Client: The target is a nuclear transport factor 2 family protein from the Terrabacteria group: MNNNEELIYKLYTSFQNKDFKAIQSCYHEDATFTDHAFPNLKGKEPSAMWNMLFGNNDHVEITFDSVQADDYTGQARWIAKYPFSQTGRNVTNVIHASFEFKDGKIVKHEEDFDFNKWSRMAFGPIGFLIGWTPFFKKKIQKTADERLVKYIAKHSEYQN

Here is the starting nanobody, numbered sequentially along its chain: EVQLVESGGGTVQPGGSLRLSCEVSGTTSKIAETGWDRQAPGKQRELVATIKRDGIINYADSVKGRFAISRDKDKNTVYLEMNNLKPEDTAVYYCDVEPKKRSFFDLFDSWGQGTQVTVSS

The two are predicted to dock like this:
Amino acid sequence: MNNNEELIYKLYTSFQNKDFKAIQSCYHEDATFTDHAFPNLKGKEPSAMWNMLFGNNDHVEITFDSVQADDYTGQARWIAKYPFSQTGRNVTNVIHASFEFKDGKIVKHEEDFDFNKWSRMAFGPIGFLIGWTPFFKKKIQKTADERLVKYIAKHSEYQN
Amino acid sequence: EVQLVESGGGTVQPGGSLRLSCEVSGTTSKIAETGWDRQAPGKQRELVATIKRDGIINYADSVKGRFAISRDKDKNTVYLEMNNLKPEDTAVYYCDVEPKKRSFFDLFDSWGQGTQVTVSS
């Protein structure tokens, strides 16, 4: 297993342990992150997002596999299982991650998952209807950004 | 579920004062923190003040010494007293809450429609 594969293992092991300093240490200072909810995170924002999402002791089960990397790029598959607090419905979200590396750190982190399937699991029948619409996705992105901005304002360790 | 109703906004001259109210109803025992945000036209939403259940208060630097947050537990109401108001305080003010627990990837908050504060001569 090469150093970049070890770095990906460190990231997901740190997710499982909620080790926020270890998560932050995986990212390059110039890192970017993109997924369906957070389309353009930079710098300290990716690690702040993970601290925000894993905080407050809510139950989430993390598993991961298919870790592969070379000197420049990497990939993995991870699964998050959790109850969605607004509806009480159980979510099993399968996420495909891709990475680029610089100086032994993650400099680009992209995640993809079936957004419509996630919406159906989280919201049930209504999620099936609205998950097809771009306005729902934009609503989630707006709410996620507002929450992250507020989170960073309260946590000086993620401020520049 | 928690519902939030903001009130007390209006138009004042520079140097004036306003008192905003946020009436909180529903399952209030699960709230860890209540606060005020604001959003001026064309700007990002910014934190103004928070009060935790244990009484710890935080203010944004831009409002320290001019604004005071307080809570009346009997009425389930959180107040923001705004003194020495400046034109840059012009914004829609929103009350929000932080629950004691969140599930993973819970990106949704309860908030009201906001209340407009305008500071102009």
């Amino acid at each position: 297993m090469n150093n970049n594969e070890e770095l990906i293992y460190k990231l997901y092991t740190s997710f499982q342990n909620k080790d926020f300093k270890a998560i932050q240490s995986c990212y390059h200072e110039d890192a970017t992150f993109t997924d369906h909810a957070f389309p353009n995170l930079k710098g300290k924002e990716p690690s702040a997002m993970w601290n925000m999402l894993f905080g407050n002791n809510d139950h989430v089960e993390i598993t991961f596999d298919s870790v592969q990397a070379d000197d420049y790029t990497g990939q993995a598959r991870w699964i998050a299982k959790y109850p969605f607090s607004q509806t009480g419905r159980n979510v099993t979200n399968v996420i495909h991650a891709s990475f680029e590396f610089k100086d032994g750190k993650i400099v680009k982190h992209e995640e993809d998952f079936d957004f419509n399937k996630w919406s159906r699991m989280a919201f049930g029948p209504i999620g099936f209807l609205i998950g097809w619409t771009p306005f729902f996705k934009k609503k989630i992105q707006k709410t996620a950004d507002e929450r992250l901005v507020k989170y960073i304002a309260k946590h000086s360790e993620y401020q520049n | 579920e928690v519902q939030l109703v903001e009130s007390g906004g209006g138009t004042v001259q520079p140097g004036g004062s306003l008192r905003l109210s946020c009436e909180v109803s529903g399952t209030t025992s699960k709230i860890a923190e209540t606060g005020w945000d604001r959003q001026a036209p064309g700007k990002q939403r910014e934190l103004v003040a928070t009060i935790k259940r244990d009484g710890i208060i935080n203010y944004a630097d831009s409002v320290k010494g001019r604004f005071a947050i307080s809570r009346d537990k009997d009425k389930n109401t959180v107040y923001l007293e705004m003194n020495n108001l400046k034109p840059e305080d012009t914004a829609v003010y929103y009350c929000d809450v932080e629950p004691k627990k969140r599930s993973f990837f819970d990106l949704f908050d309860s908030w009201g429609q906001g209340t407009q504060v305008t500071v102009s001569s």

Consultant: All the structures and binding effects we discuss are computed predictions, not laboratory measurements.

Client: Which way does the binder edit L107E shift affinity?

Consultant: Sharply downward, by prediction. L107, in the CDR3 loop, rests against the target's F38 and A144, and the mutant has no reliable placement. A charge is probably costly to bury in that nonpolar patch.

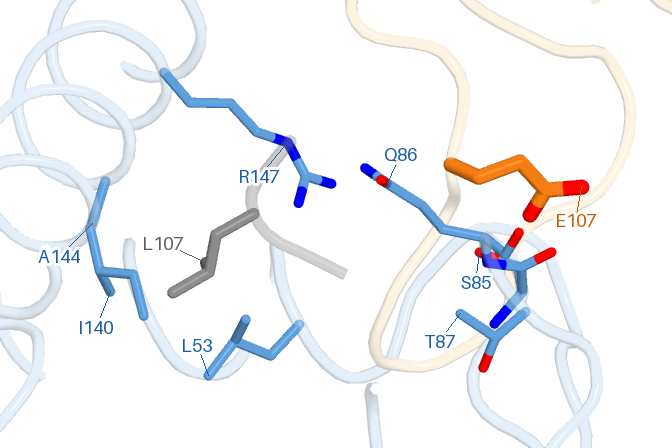
L107E is overlaid on the earlier pose near target A144 and R147, with the old side chain gray, the new one orange and target residues blue. The close-ups each come from a single predicted structure, whose polar contacts are dashed; the discussion ignores those that don't recur across predictions.

Client: Should F104L go into affinity maturation?

Consultant: No, it is predicted to undermine binding. CDR3's F104 nestles among the target's L53, F54, V60, W78, A80 and Y82. With leucine the docking is uncertain, perhaps because it fills this hydrophobic pocket less well than a ring.

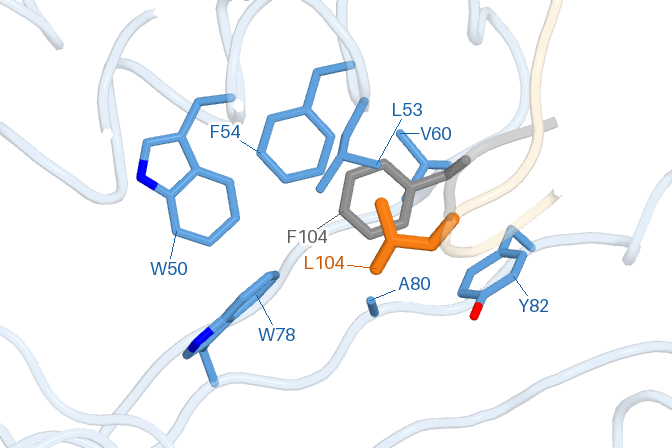
F104L is shown with target L53, F54, V60 and Y82.

Client: Is E33Y worth making?

Consultant: Probably not; binding is predicted to fall. E33, in CDR1, forms a salt bridge with the target's K154. Neutral tyrosine cannot replace that charge pairing, which may be why the mutant finds no clear binding mode.

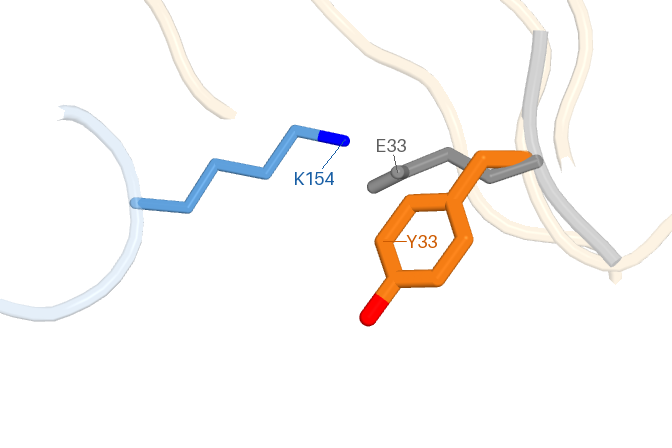
E33Y is overlaid on the earlier pose beside target K154.

Client: How does F104S affect the favorability of binding?

Consultant: Predicted favorability drops steeply, and no dependable complex emerges. Small, polar serine would leave the target's hydrophobic pocket largely empty, which fits a heavier penalty than leucine's.

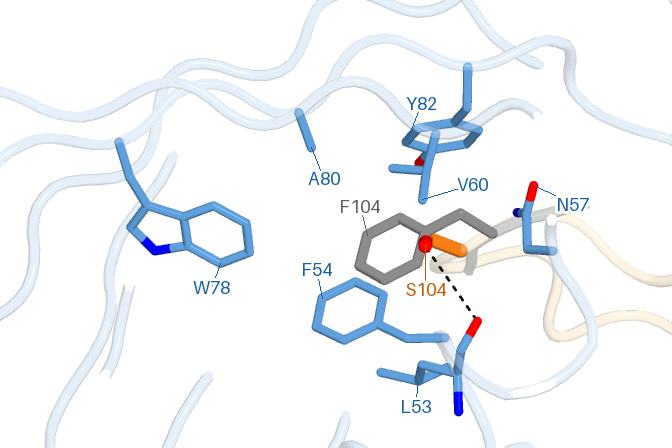
F104S is shown with target L53, F54, W78 and Y82.

Client: Is F104N with D106T a neutral change?

Consultant: No, it is predicted to be very detrimental. The pocket-filling ring goes, as does the CDR3 aspartate that hydrogen-bonds to the target's S85 and Q86. The mutant's placement is unresolved, and I cannot separate the two effects.

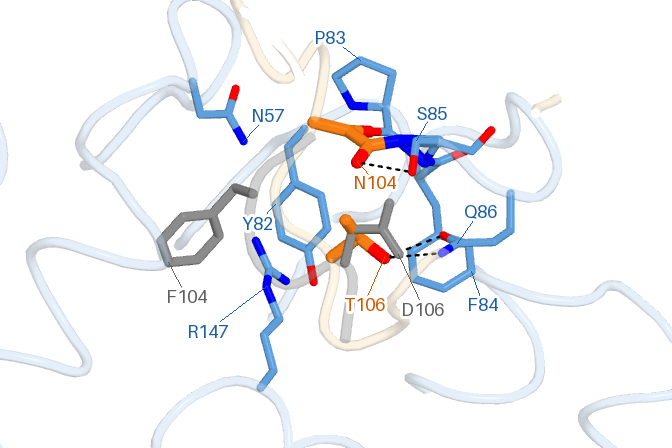
F104N and D106T are shown with target Y82, S85, Q86 and R147.

Client: What would you expect from F104Y?

Consultant: Expect stronger binding; this becomes the working design. Tyrosine keeps the packing against target L53, F54, V60 and Y82, loses W78 and A80, and hydrogen-bonds through its backbone to target R147. Keeping a ring seems important, though the contacts show no specific role for the hydroxyl.

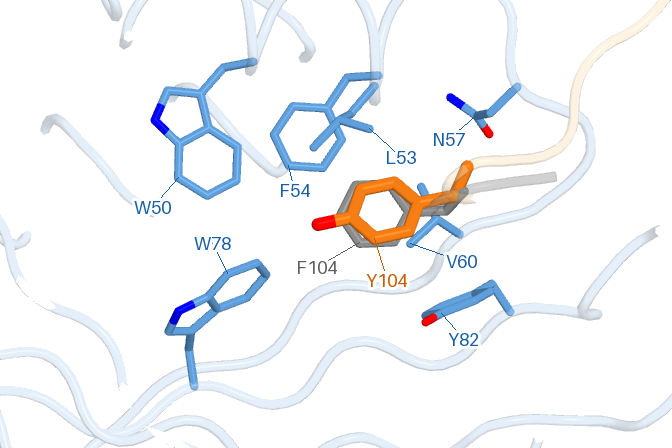
F104Y is shown with target L53, F54, V60 and Y82.

Client: In which direction does R102E move affinity from there?

Consultant: Far downward, in the prediction. CDR3's R102 lies near the target's positive R147 and K150, so reversing its charge looks attractive. But it also leans on R147, and the mutant does not dock convincingly. That packing may outweigh the repulsion.

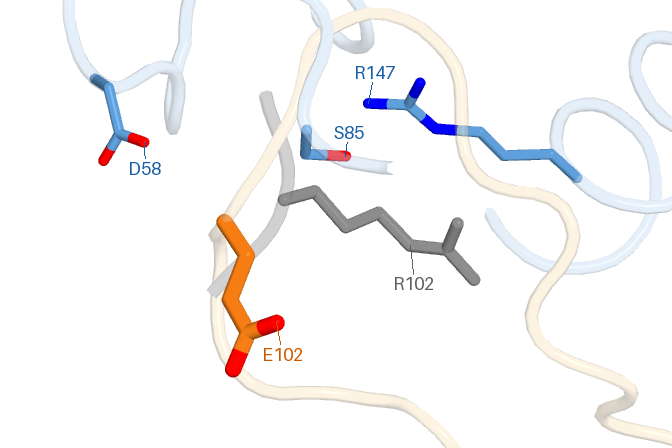
R102E is overlaid on the earlier pose near target D58, S85 and R147.

Client: Do N58V and S103E together belong in the maturation round?

Consultant: Yes, they are predicted to boost binding, and both join the working design. In CDR2, N58 has no lasting contact, whereas valine grazes target A153 and K154. In CDR3, S103 hydrogen-bonds to target S85, whereas glutamate bonds to target H59 and lies against H59, P83 and S85.

The binder also shifts. Its D37 gains a salt bridge to target K150, and its T50 and K52 reach target K154, while its L107 leaves target F84, I140 and T143. Neither edit can take the credit alone.

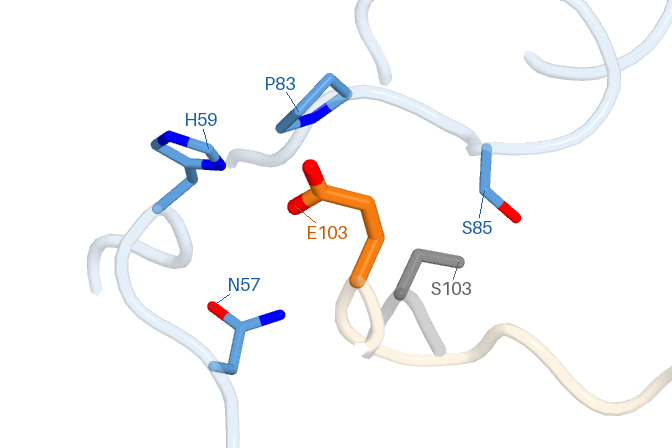
S103E is shown with target H59, P83 and S85.

Client: I'm thinking about D109L. Worth it?

Consultant: Probably not; a large fall in binding is predicted. D109, in CDR3, makes a salt bridge with target R147, and the mutant has no trustworthy fit. Leucine presumably offers that charged side chain little in exchange.

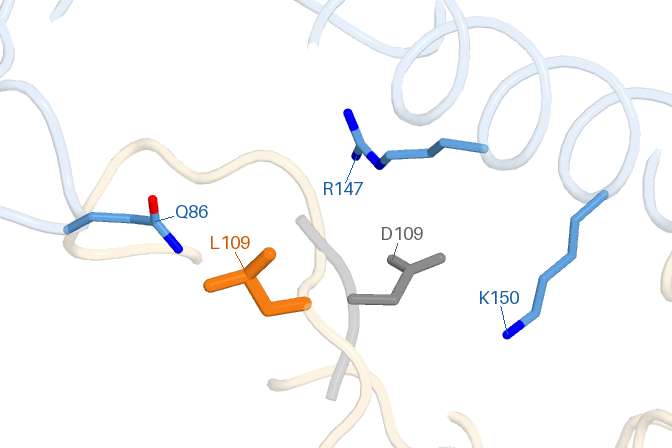
D109L is overlaid on the earlier pose near target Q86, R147 and K150.

Client: Does K101R make binding more or less favorable?

Consultant: It is about the same by prediction, so the working design keeps lysine. Either residue at this CDR3 position touches target D58 and forms a salt bridge with it. The binder's F108 loses contact with target T143, at no apparent cost.

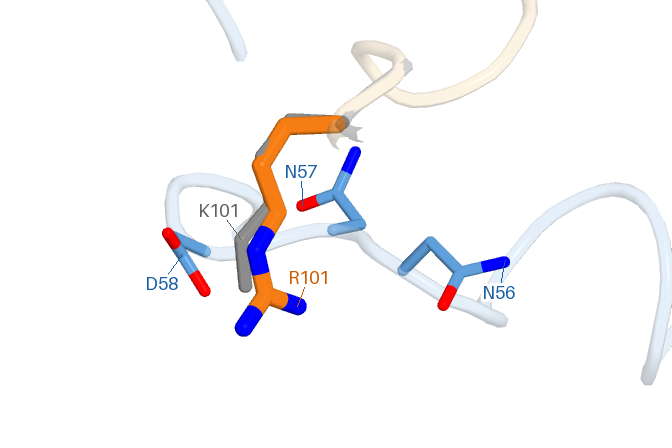
K101R is shown with target N56, N57 and D58.

Client: Is R102P plus F108R neutral for binding?

Consultant: No, the computed loss is large, and the bound arrangement is uncertain. R102's backbone hydrogen-bonds to target N56 and N57, while CDR3's F108 rests on target Q86, I140 and T143. Proline restricts the backbone and removes its amide hydrogen, and arginine brings charge to a partly nonpolar surface. Either could be responsible.

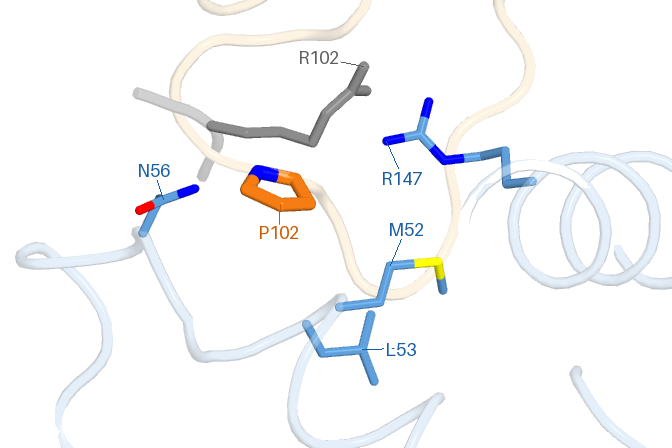
R102P is shown with target M52, L53, N56 and R147.

Client: What should I expect from K101F with F108D?

Consultant: Expect much weaker binding. Phenylalanine at 101 trades the salt bridge with target D58 for packing against N57 and S85. Aspartate at 108 keeps target Q86 but loses I140 and T143. The binder shifts, separating its R102 backbone from target N56 and its F105 from target L53. The blame cannot be assigned to one edit.

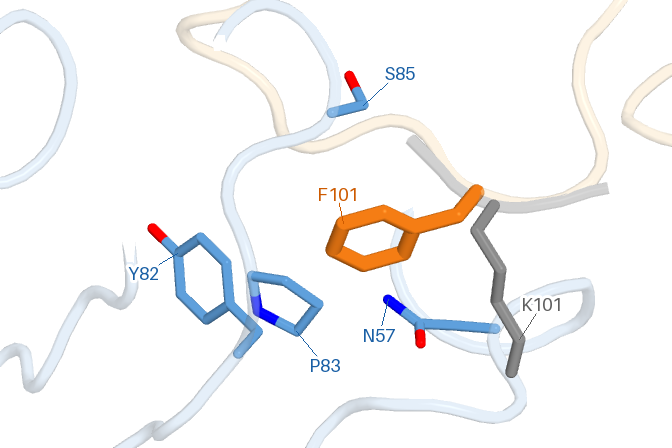
K101F is shown near target N57 and S85, with the old binder overlaid on the new pose.

Client: Does F108N push affinity up or down?

Consultant: Neither; predicted affinity is roughly unchanged, and F108 stays. Asparagine gives up target I140 and T143 but still touches Q86 and adds a hydrogen bond to it. That polar contact may offset the lost packing.

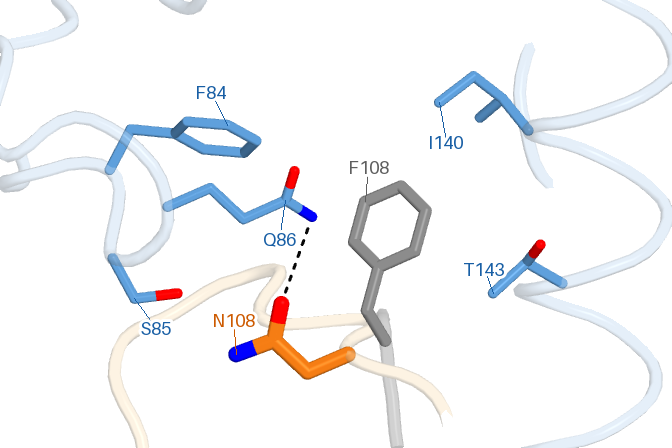
F108N is shown with target Q86, I140 and T143.

Client: Should R102Y be carried into maturation?

Consultant: No, it is predicted to weaken binding greatly, and the mutant has no settled position. A bulky ring apparently cannot stand in for arginine, which lies against target R147 while its backbone bonds to target N56 and N57.

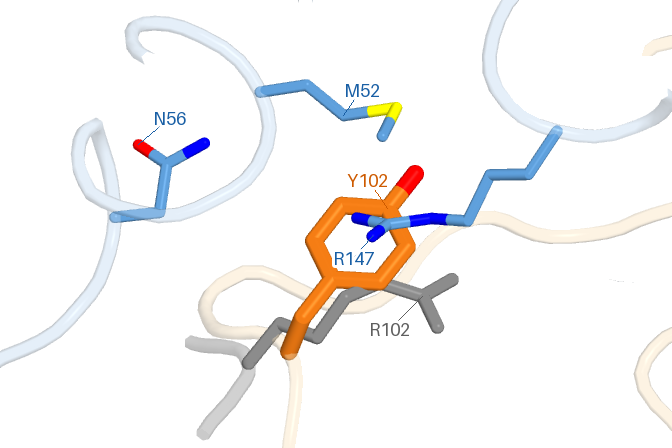
R102Y is overlaid on the earlier pose near target M52, N56 and R147.

Client: Would K52D be worthwhile?

Consultant: Probably not; predicted binding falls a long way. CDR2's K52 donates a hydrogen bond to the backbone of target K154, whereas aspartate makes no stable contact. The binder also loses E98's salt bridge to target R147 and K101's packing against target D58, so the disturbance seems to spread.

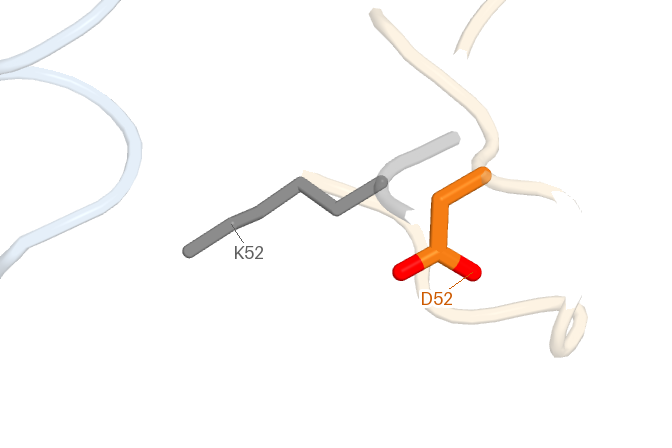
K52D is shown with the old binder overlaid on the new pose and no target residue near enough to draw.

Client: What does R102G do to the thermodynamics of binding?

Consultant: Computed binding becomes far less favorable, with no well-defined complex. Glycine removes the side chain that meets target R147 and may loosen the loop. Together with the glutamate and tyrosine results, this suggests a specific need for arginine's shape or charge.

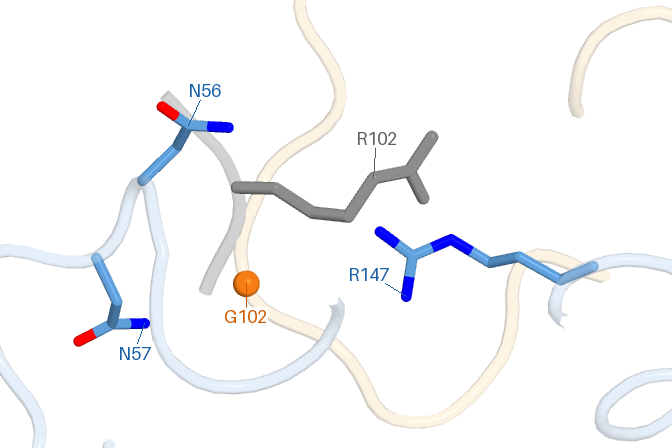
R102G is overlaid on the earlier pose near target N56, N57 and R147.

Client: Is K52R a neutral edit?

Consultant: No, it is predicted to be detrimental. Arginine keeps both the positive charge and the hydrogen bond to target K154's backbone, so the contacts do not explain the loss.

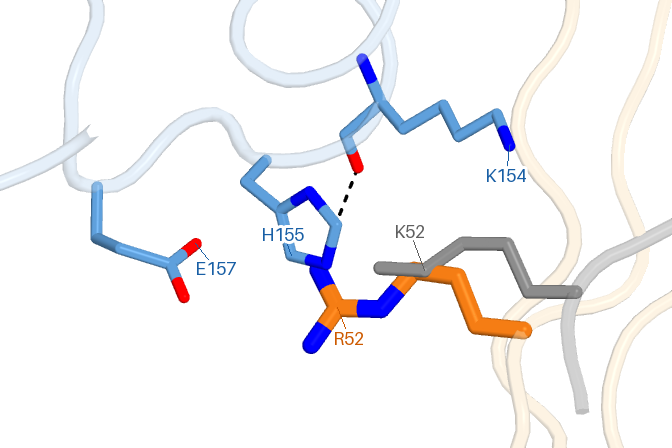
K52R is shown with target K154, H155 and E157.

Client: And if D96A were tested against the target?

Consultant: Expect stronger binding; it enters the working design. D96, in CDR3, forms a salt bridge with target K150, which alanine only brushes. However, the binder's D109 now pairs with K150. With binder D37 also there, removing one acid may relieve crowded negative charge. The predicted gain comes despite binder L47 leaving target A153, F108 leaving target I140, and K52 losing its bond to target K154.

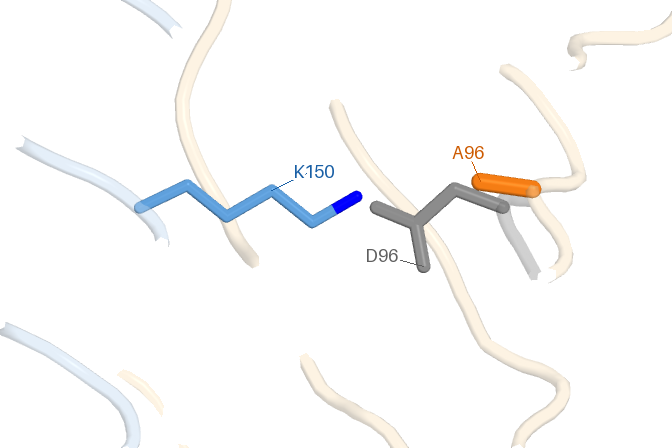
D96A is shown with target K150.

Client: Which design is best overall?

Consultant: The one carrying N58V, D96A, S103E and F104Y. It is predicted to bind far better than the start, and its interface is modelled with confidence: EVQLVESGGGTVQPGGSLRLSCEVSGTTSKIAETGWDRQAPGKQRELVATIKRDGIIVYADSVKGRFAISRDKDKNTVYLEMNNLKPEDTAVYYCAVEPKKREYFDLFDSWGQGTQVTVSS

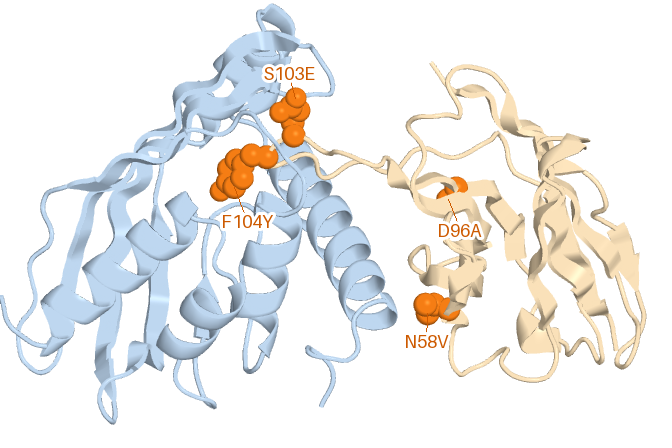
The whole final complex shows the target in pale blue and the binder in pale orange, with side chains that differ from the start as orange spheres.

Client: So what does this target want from a binder?

Consultant: The predictions favor a CDR3 with a hydrophobic center. Position 104 wants an aromatic ring, preferably tyrosine, against target L53, F54, V60 and Y82. Binder L107 covers target F38 and A144. Binder F105, never varied here, meets target A37, L53, Y82 and W118.

Around that center they favor complementary charges: binder E33 with target K154, and D109 with target R147 and K150. Binder D37 and E98 also pair with this basic helix, and either lysine or arginine at 101 suits target D58. They favor keeping the binder's R102 and K52, taking V58 and E103 together, and placing alanine at 96. Position 108 accepts phenylalanine or asparagine.

They disfavor a smaller, nonaromatic residue at 104, acids at 52, 102 or 107, any of the tried replacements for R102, and trading the acids at 33 or 109 for bulky neutral side chains. Judge each charge in context, since the best predicted design gives up the salt bridge at 96 and keeps R102 beside a like charge.